Biochemist: The target is the ribosome assembly RNA-binding protein YhbY from Gemmatimonadota: MTTSPTTGKERAQLRAEANRLTATVHVGHQGADDSAVRSLDDVLRTQELVKVSLSKNAETNPKELARQLAVSTRSEVVQVIGRTATFYRHNPKLKRKDGVRPRV

The starting minibinder is: DDEDDEEEDEEEDEFERDLRWAYRFYNALDRIDDEIWRLAARNGGNYYFDREYKDFKKRRKYYYDLYTRLIRELLRYEEEEERRRRRRRD

Co-folded model of the target and the binder:
């Protein structure tokens, strides 16, 4: 069970933040393998919102690939547009500057 | 007067309307991406010059531009609202 930022305003805010991100994780031809999961998980430890570039040659549909990555990293898919996917994972250890804007 | 500052509802109405349109544009993008995926799977190879693919790309660009512009406007609304809240506290 994941606590989702499911309100329309919260999702819109996450998606607006995602539009400003550059993909810092690339998922290759092998899809959601151990290397891809580890890479995404590592970045999610220090950033609550992470954009990922997905390979054109993956057998798996980009949306399904994003879903697999989200399950494996216990994160939430914020959006999938073309071959990029953005993931959110709340990290209560992060300061405001390191993550998505915390609630006050 | 527990919700007295809800008088900013006019801005909220515009925000909620824009939010609903952003969802619609995203859903349109999502459906177009599904169709592009089906085209790629059906052709198995070089579909870049396919007229159907080019039509999907043109429609995708249209909705992508609308979506990204609207999402930027929604972020701007939230930033302005936060500044107003800070001003009231001061």

Structural biologist: Every structure and binding outcome here comes from computation rather than measurement.

Biochemist: Would the F15Y variant be a stronger or a weaker candidate?

Structural biologist: Weaker, by prediction. The binder's Phe15, in helix 1, rests against target Lys9. With tyrosine there is no reliable pose, so I can only infer that the added hydroxyl suits that contact poorly. The starting design remains the incumbent.

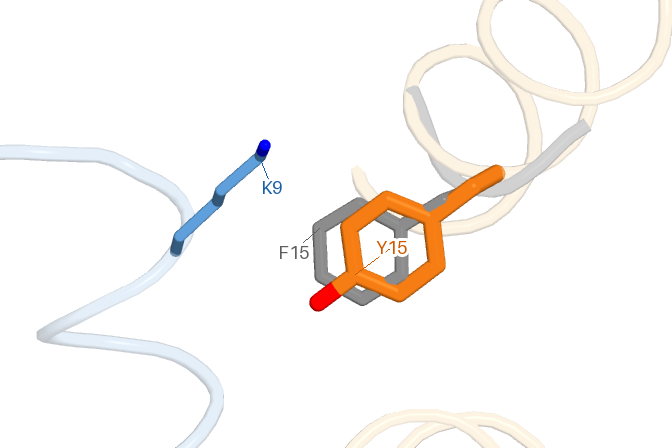
F15Y on the earlier pose near target Lys9, with the old side chain gray, the new one orange and target residues blue. Each close-up shows one of several predicted models, with close polar atoms joined by dashes; a bond that most other predictions lack is treated as absent in the text.

Biochemist: Does W37D weaken the interaction?

Structural biologist: Yes, predicted binding drops sharply. Binder Trp37, in helix 1, covers the target's Glu59, Thr60, Asn61 and Pro62, and the variant cannot be placed with confidence. A small, charged aspartate probably cannot replace that packing, so tryptophan stays.

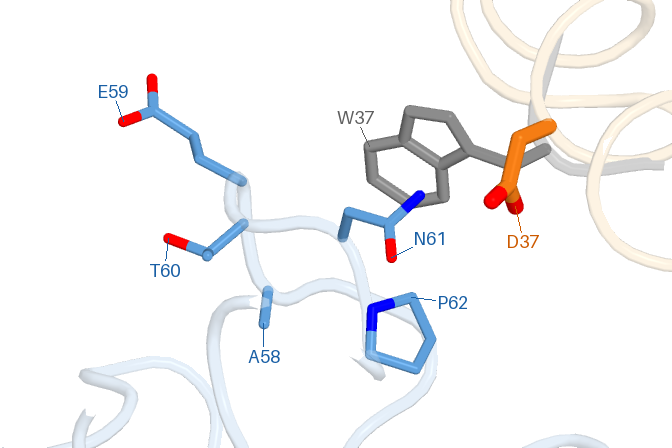
W37D on the earlier pose, beside target residues Ala58 to Pro62.

Biochemist: What consequence does E78I have for binding?

Structural biologist: Predicted binding becomes much stronger. Binder Glu78, in helix 2, only grazes target Lys9, whereas isoleucine packs against both Lys9 and Gln13. Binder Glu81 also gains a salt bridge to that lysine. The nonpolar side chain plausibly suits the carbon stems of these polar target residues. This becomes the incumbent.

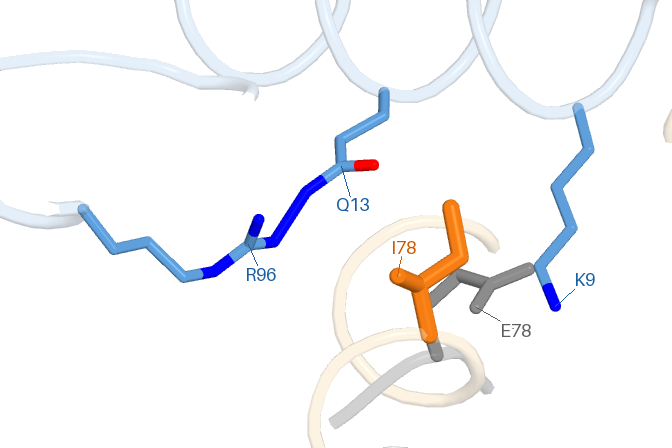
E78I with target Lys9, Gln13 and Arg96.

Biochemist: Is D9R likely to make the binder stickier?

Structural biologist: No, binding is predicted to be unchanged. Neither residue at this helix 1 position keeps contact with the target, which may be why reversing the charge is tolerated. The swap is left out.

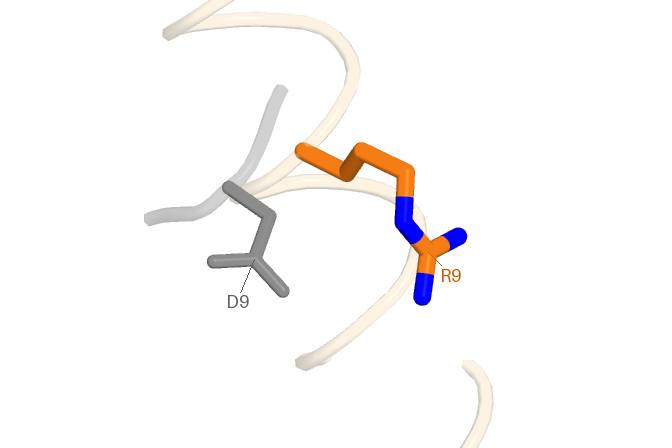
D9R, with no target residue close enough to draw.

Biochemist: Can the E82D variant out-bind the incumbent?

Structural biologist: No, the prediction is a tie. Shortening binder Glu82, in helix 2, removes a faint touch on target Gln13, and binder Arg85 comes near the similarly charged target Lys9. Neither shift appears to matter much, and glutamate stays.

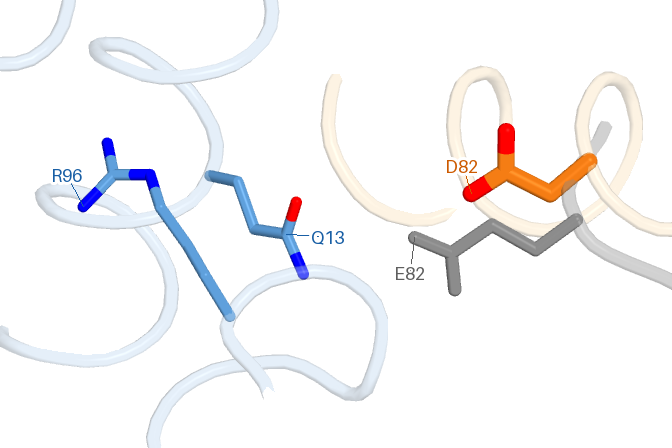
E82D with target Gln13 and Arg96.

Biochemist: With R60E, would the complex be more or less stable?

Structural biologist: About equally stable, as modelled. Binder Arg60, in helix 2, brushes target Ile81 and Gly82, while glutamate hydrogen-bonds to the Gly82 backbone. The cost of taking a carboxylate out of water may cancel that gain. The incumbent holds.

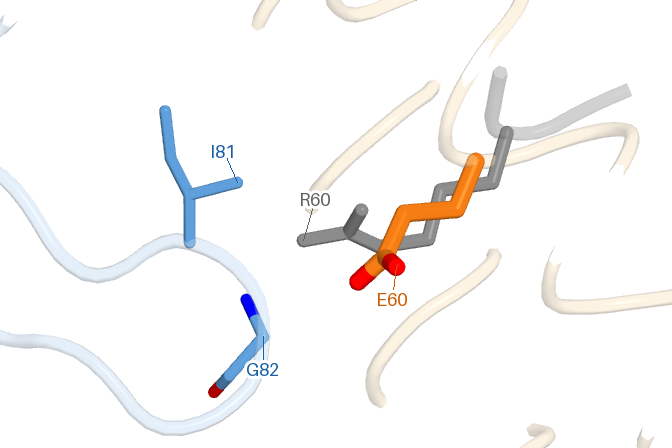
R60E with target Ile81 and Gly82.

Biochemist: Would D13R make a stronger or a weaker candidate?

Structural biologist: Neither; it is predicted to be equivalent. This helix 1 position has no lasting target contact with either residue. Elsewhere, target Arg103 gains packing from binder Glu82 but also a nearby positive charge from binder Arg86. The swap is not kept.

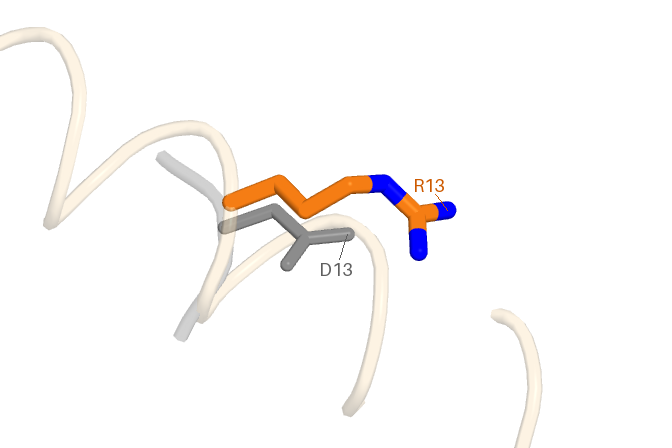
D13R, with no target residue within drawing range.

Biochemist: Does R60M weaken the interaction?

Structural biologist: No, the computed interaction is essentially unaffected. Methionine packs against target Ile81, which arginine only skims, and binder Leu29 joins in. The extra nonpolar contact brings no clear benefit, so the incumbent stands.

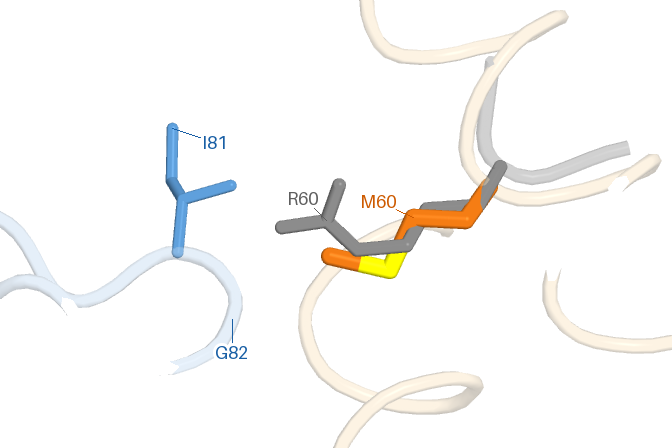
R60M beside target Ile81 and Gly82.

Biochemist: What does L75I do to binding?

Structural biologist: Predicted binding becomes weaker. Binder Leu75, in helix 2, lies against target Ala16, Glu17 and Arg20; isoleucine meets Gln13 and Ala16 instead. Branching nearer the backbone may cost it reach along the target helix. Binder Glu79 no longer sits close to the like charge of target Glu17, but that does not rescue the variant. Leucine stays.

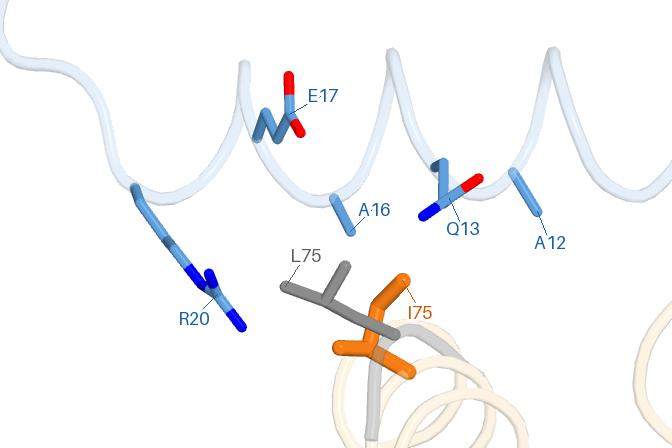
L75I with target Ala12, Gln13, Ala16, Glu17 and Arg20.

Biochemist: Is R60H likely to make the binder stickier?

Structural biologist: Yes, it is predicted to be stickier, though the contacts don't explain why. Histidine, like arginine, only brushes target Ile81 and Gly82. Binder Leu19 even loses its packing on target Gly8, and binder Glu81 its salt bridge to target Lys9. The incumbent now carries E78I and R60H.

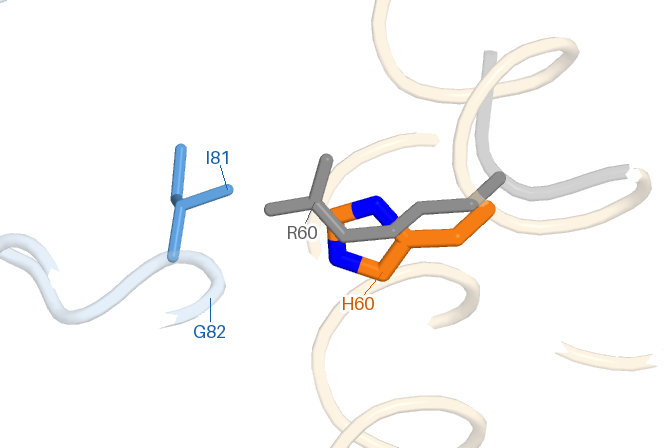
R60H near target Ile81 and Gly82.

Biochemist: Can the I78L variant out-bind the incumbent?

Structural biologist: No, they tie in the predictions. In this incumbent, binder Ile78 packs against target Gln13. Leucine reaches target Lys9 as well, and binder Glu81 regains its bridge to that lysine. Either aliphatic shape seems adequate, and isoleucine is retained.

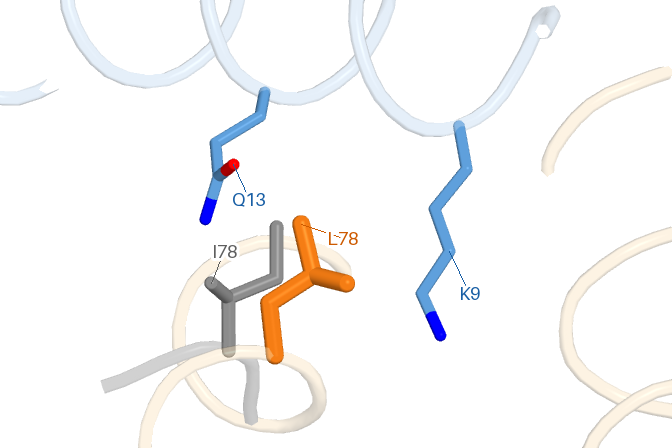
I78L with target Lys9 and Gln13.

Biochemist: If L19I goes in, is the complex more or less stable?

Structural biologist: Its expected stability is about the same. Binder Leu19, in helix 1, sits against target Ala12, while isoleucine merely grazes target Lys9. New packing between binder Tyr23 and target Arg11 may compensate. The incumbent is unchanged.

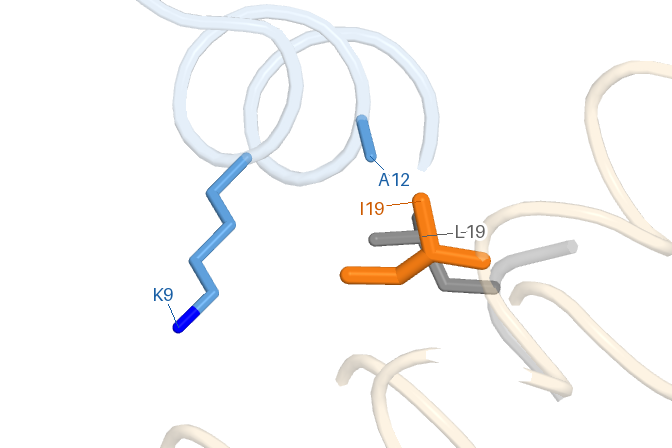
L19I with target Lys9 and Ala12.

Biochemist: Would the W37L variant be a stronger or a weaker candidate?

Structural biologist: Neither, according to the predictions. Leucine keeps tryptophan's contact with target Asn61 and Pro62 but gives up Thr60, and binder Tyr23 loses a hydrogen bond to the backbone of target Gly8. Set beside the aspartate result, this suggests that nonpolar packing matters more here than an aromatic ring. Tryptophan remains.

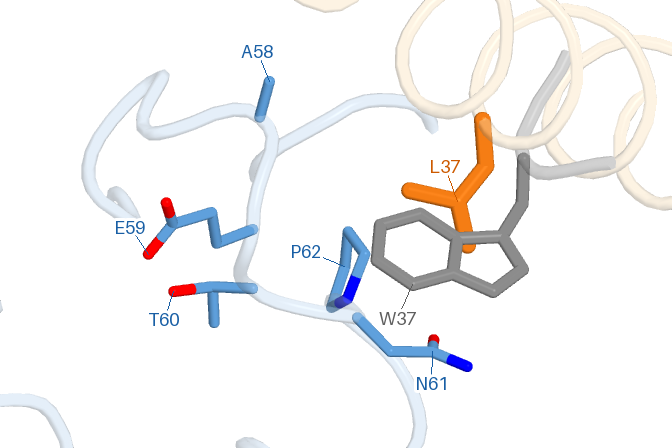
W37L beside target residues Ala58 to Pro62.

Biochemist: Does D30S weaken the interaction?

Structural biologist: No, the modelled interaction tightens. Binder Asp30, in helix 1, packs against target Lys63 and forms a salt bridge with it. Serine instead hydrogen-bonds to that lysine through both side chain and backbone. A small neutral partner may fit better, since binder Asp34 already offers a countercharge.

Elsewhere, binder Leu19 and Glu81 recover their contacts with target Gly8 and Lys9, respectively, while binder Tyr23 and Ile71 lose theirs with target Gly8 and Asn19, so the cause may not be purely local. D30S joins the incumbent.

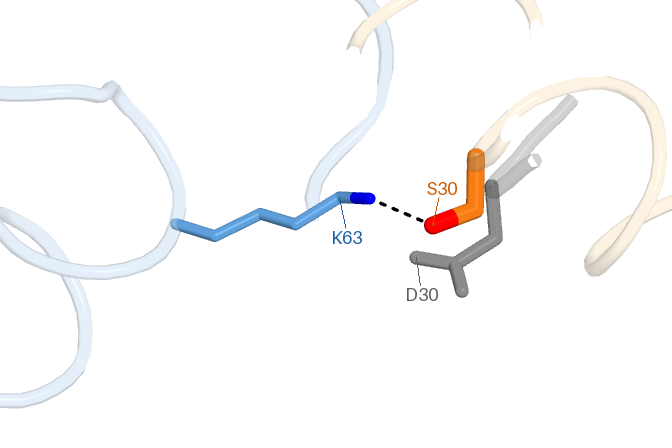
D30S with target Lys63.

Biochemist: What consequence does E82L have for binding?

Structural biologist: Predicted binding becomes far weaker. Binder Glu82 has no persistent target contact in the incumbent, and the variant gives no trustworthy pose, so contacts cannot explain the drop. An exposed position may simply need a polar side chain. The swap is dropped.

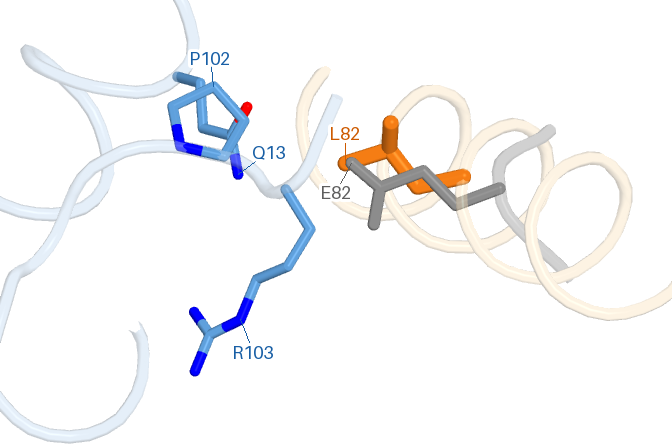
E82L on the earlier pose, with target Gln13, Pro102 and Arg103.

Biochemist: Is R42K likely to make the binder stickier?

Structural biologist: No change is expected. The swap preserves a positive charge in helix 1, and neither side chain steadily engages the target. Arginine stays.

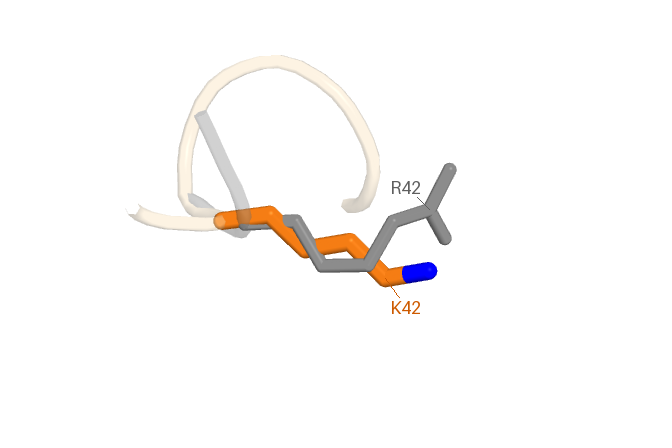
R42K, with no target residue near enough to show.

Biochemist: Can the Y64F variant out-bind the incumbent?

Structural biologist: No, it is a computed tie. Both rings pack from the binder's helix 2 onto target Ile81, which suggests that the hydroxyl is dispensable. The incumbent keeps tyrosine.

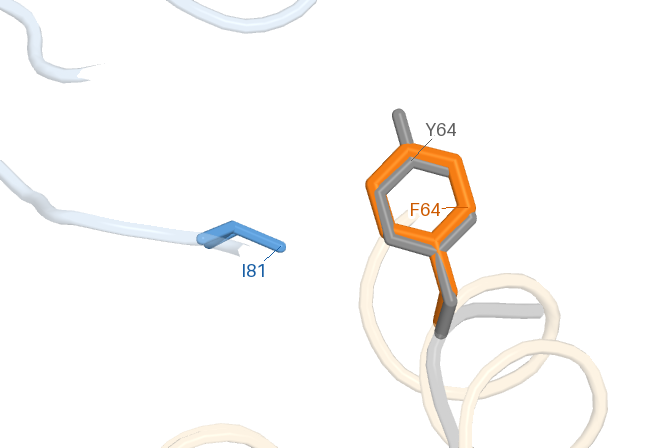
Y64F with target Ile81.

Biochemist: If E82D goes into the present incumbent, is the complex more or less stable?

Structural biologist: Again about equally stable, by prediction. Neither acid holds a contact with the target. Tolerating aspartate but not leucine fits the idea that charge or polarity counts for more than length here. Glutamate is retained.

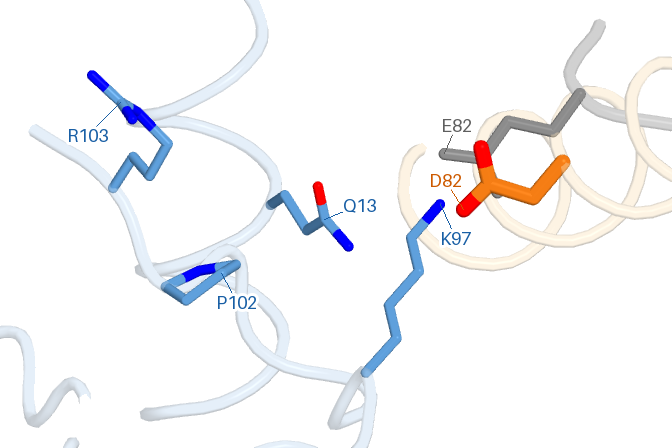
E82D with target Gln13, Lys97, Pro102 and Arg103.

Biochemist: Would Y67R make a stronger or a weaker candidate?

Structural biologist: Much weaker, the predictions say. Binder Tyr67, in helix 2, hydrogen-bonds to target Gln79 and leans on target Ile81. The arginine variant has no dependable pose. Presumably a flexible, charged side chain cannot reproduce a rigid ring with a well-placed hydroxyl. Tyrosine stays.

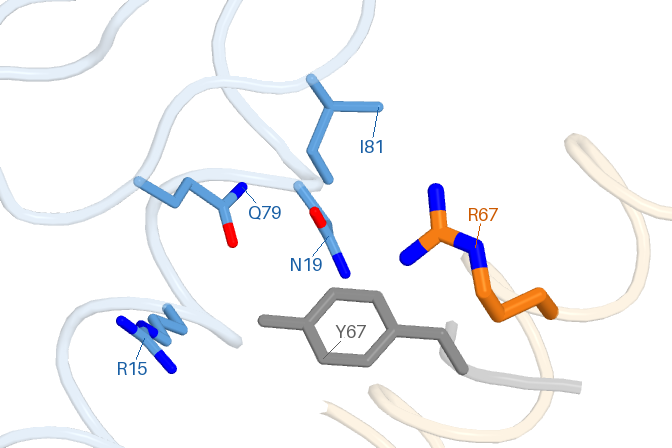
Y67R on the earlier pose, with target Arg15, Asn19, Gln79 and Ile81.

Biochemist: Which design comes out best overall?

Structural biologist: The one carrying E78I, R60H and D30S, which has a confidently modelled interface and is predicted to bind far better than the start: DDEDDEEEDEEEDEFERDLRWAYRFYNALSRIDDEIWRLAARNGGNYYFDREYKDFKKRHKYYYDLYTRLIRELLRYIEEEERRRRRRRD

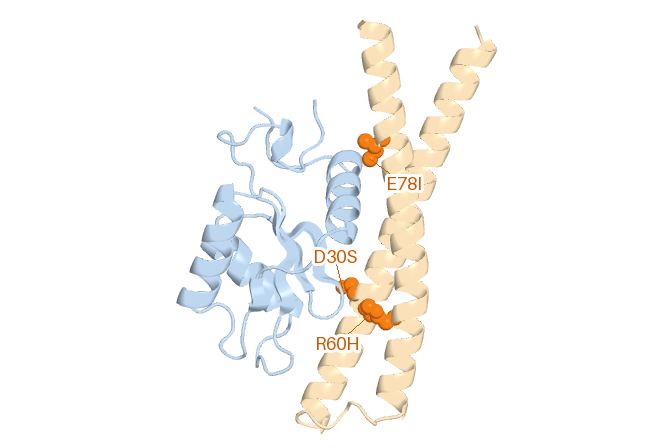
The whole final complex, with the target pale blue, the binder pale orange and the side chains changed from the start as orange spheres.

Biochemist: So what does this target want from a binder?

Structural biologist: The predictions favor nonpolar packing along the target helix from Gly8 to Ala16, supplied by binder Phe15, Leu19, Ile71, Leu75 and Ile78. Leucine and isoleucine both serve at 19 and 78, but 75 prefers leucine.

Around target Gln79 to Gly82, they favor aromatic rings with hydrogen bonds alongside. Binder Tyr26, Tyr64 and Tyr67 gather on target Ile81, and phenylalanine suffices at 64. Binder Tyr26 and Asp33 also bond to the target backbone, though no swap tests them. Nearby, histidine is preferred at binder position 60, for unclear reasons.

At target Glu59 to Lys63, they favor a sizeable hydrophobic residue at binder position 37, and serine over aspartate at 30, next to the salt bridge from binder Asp34.

They argue against aspartate at 37, arginine at 67, tyrosine at 15 and leucine at 82, where either acid does well. Swaps at binder positions 9, 13 and 42, away from the target, offer no predicted gain.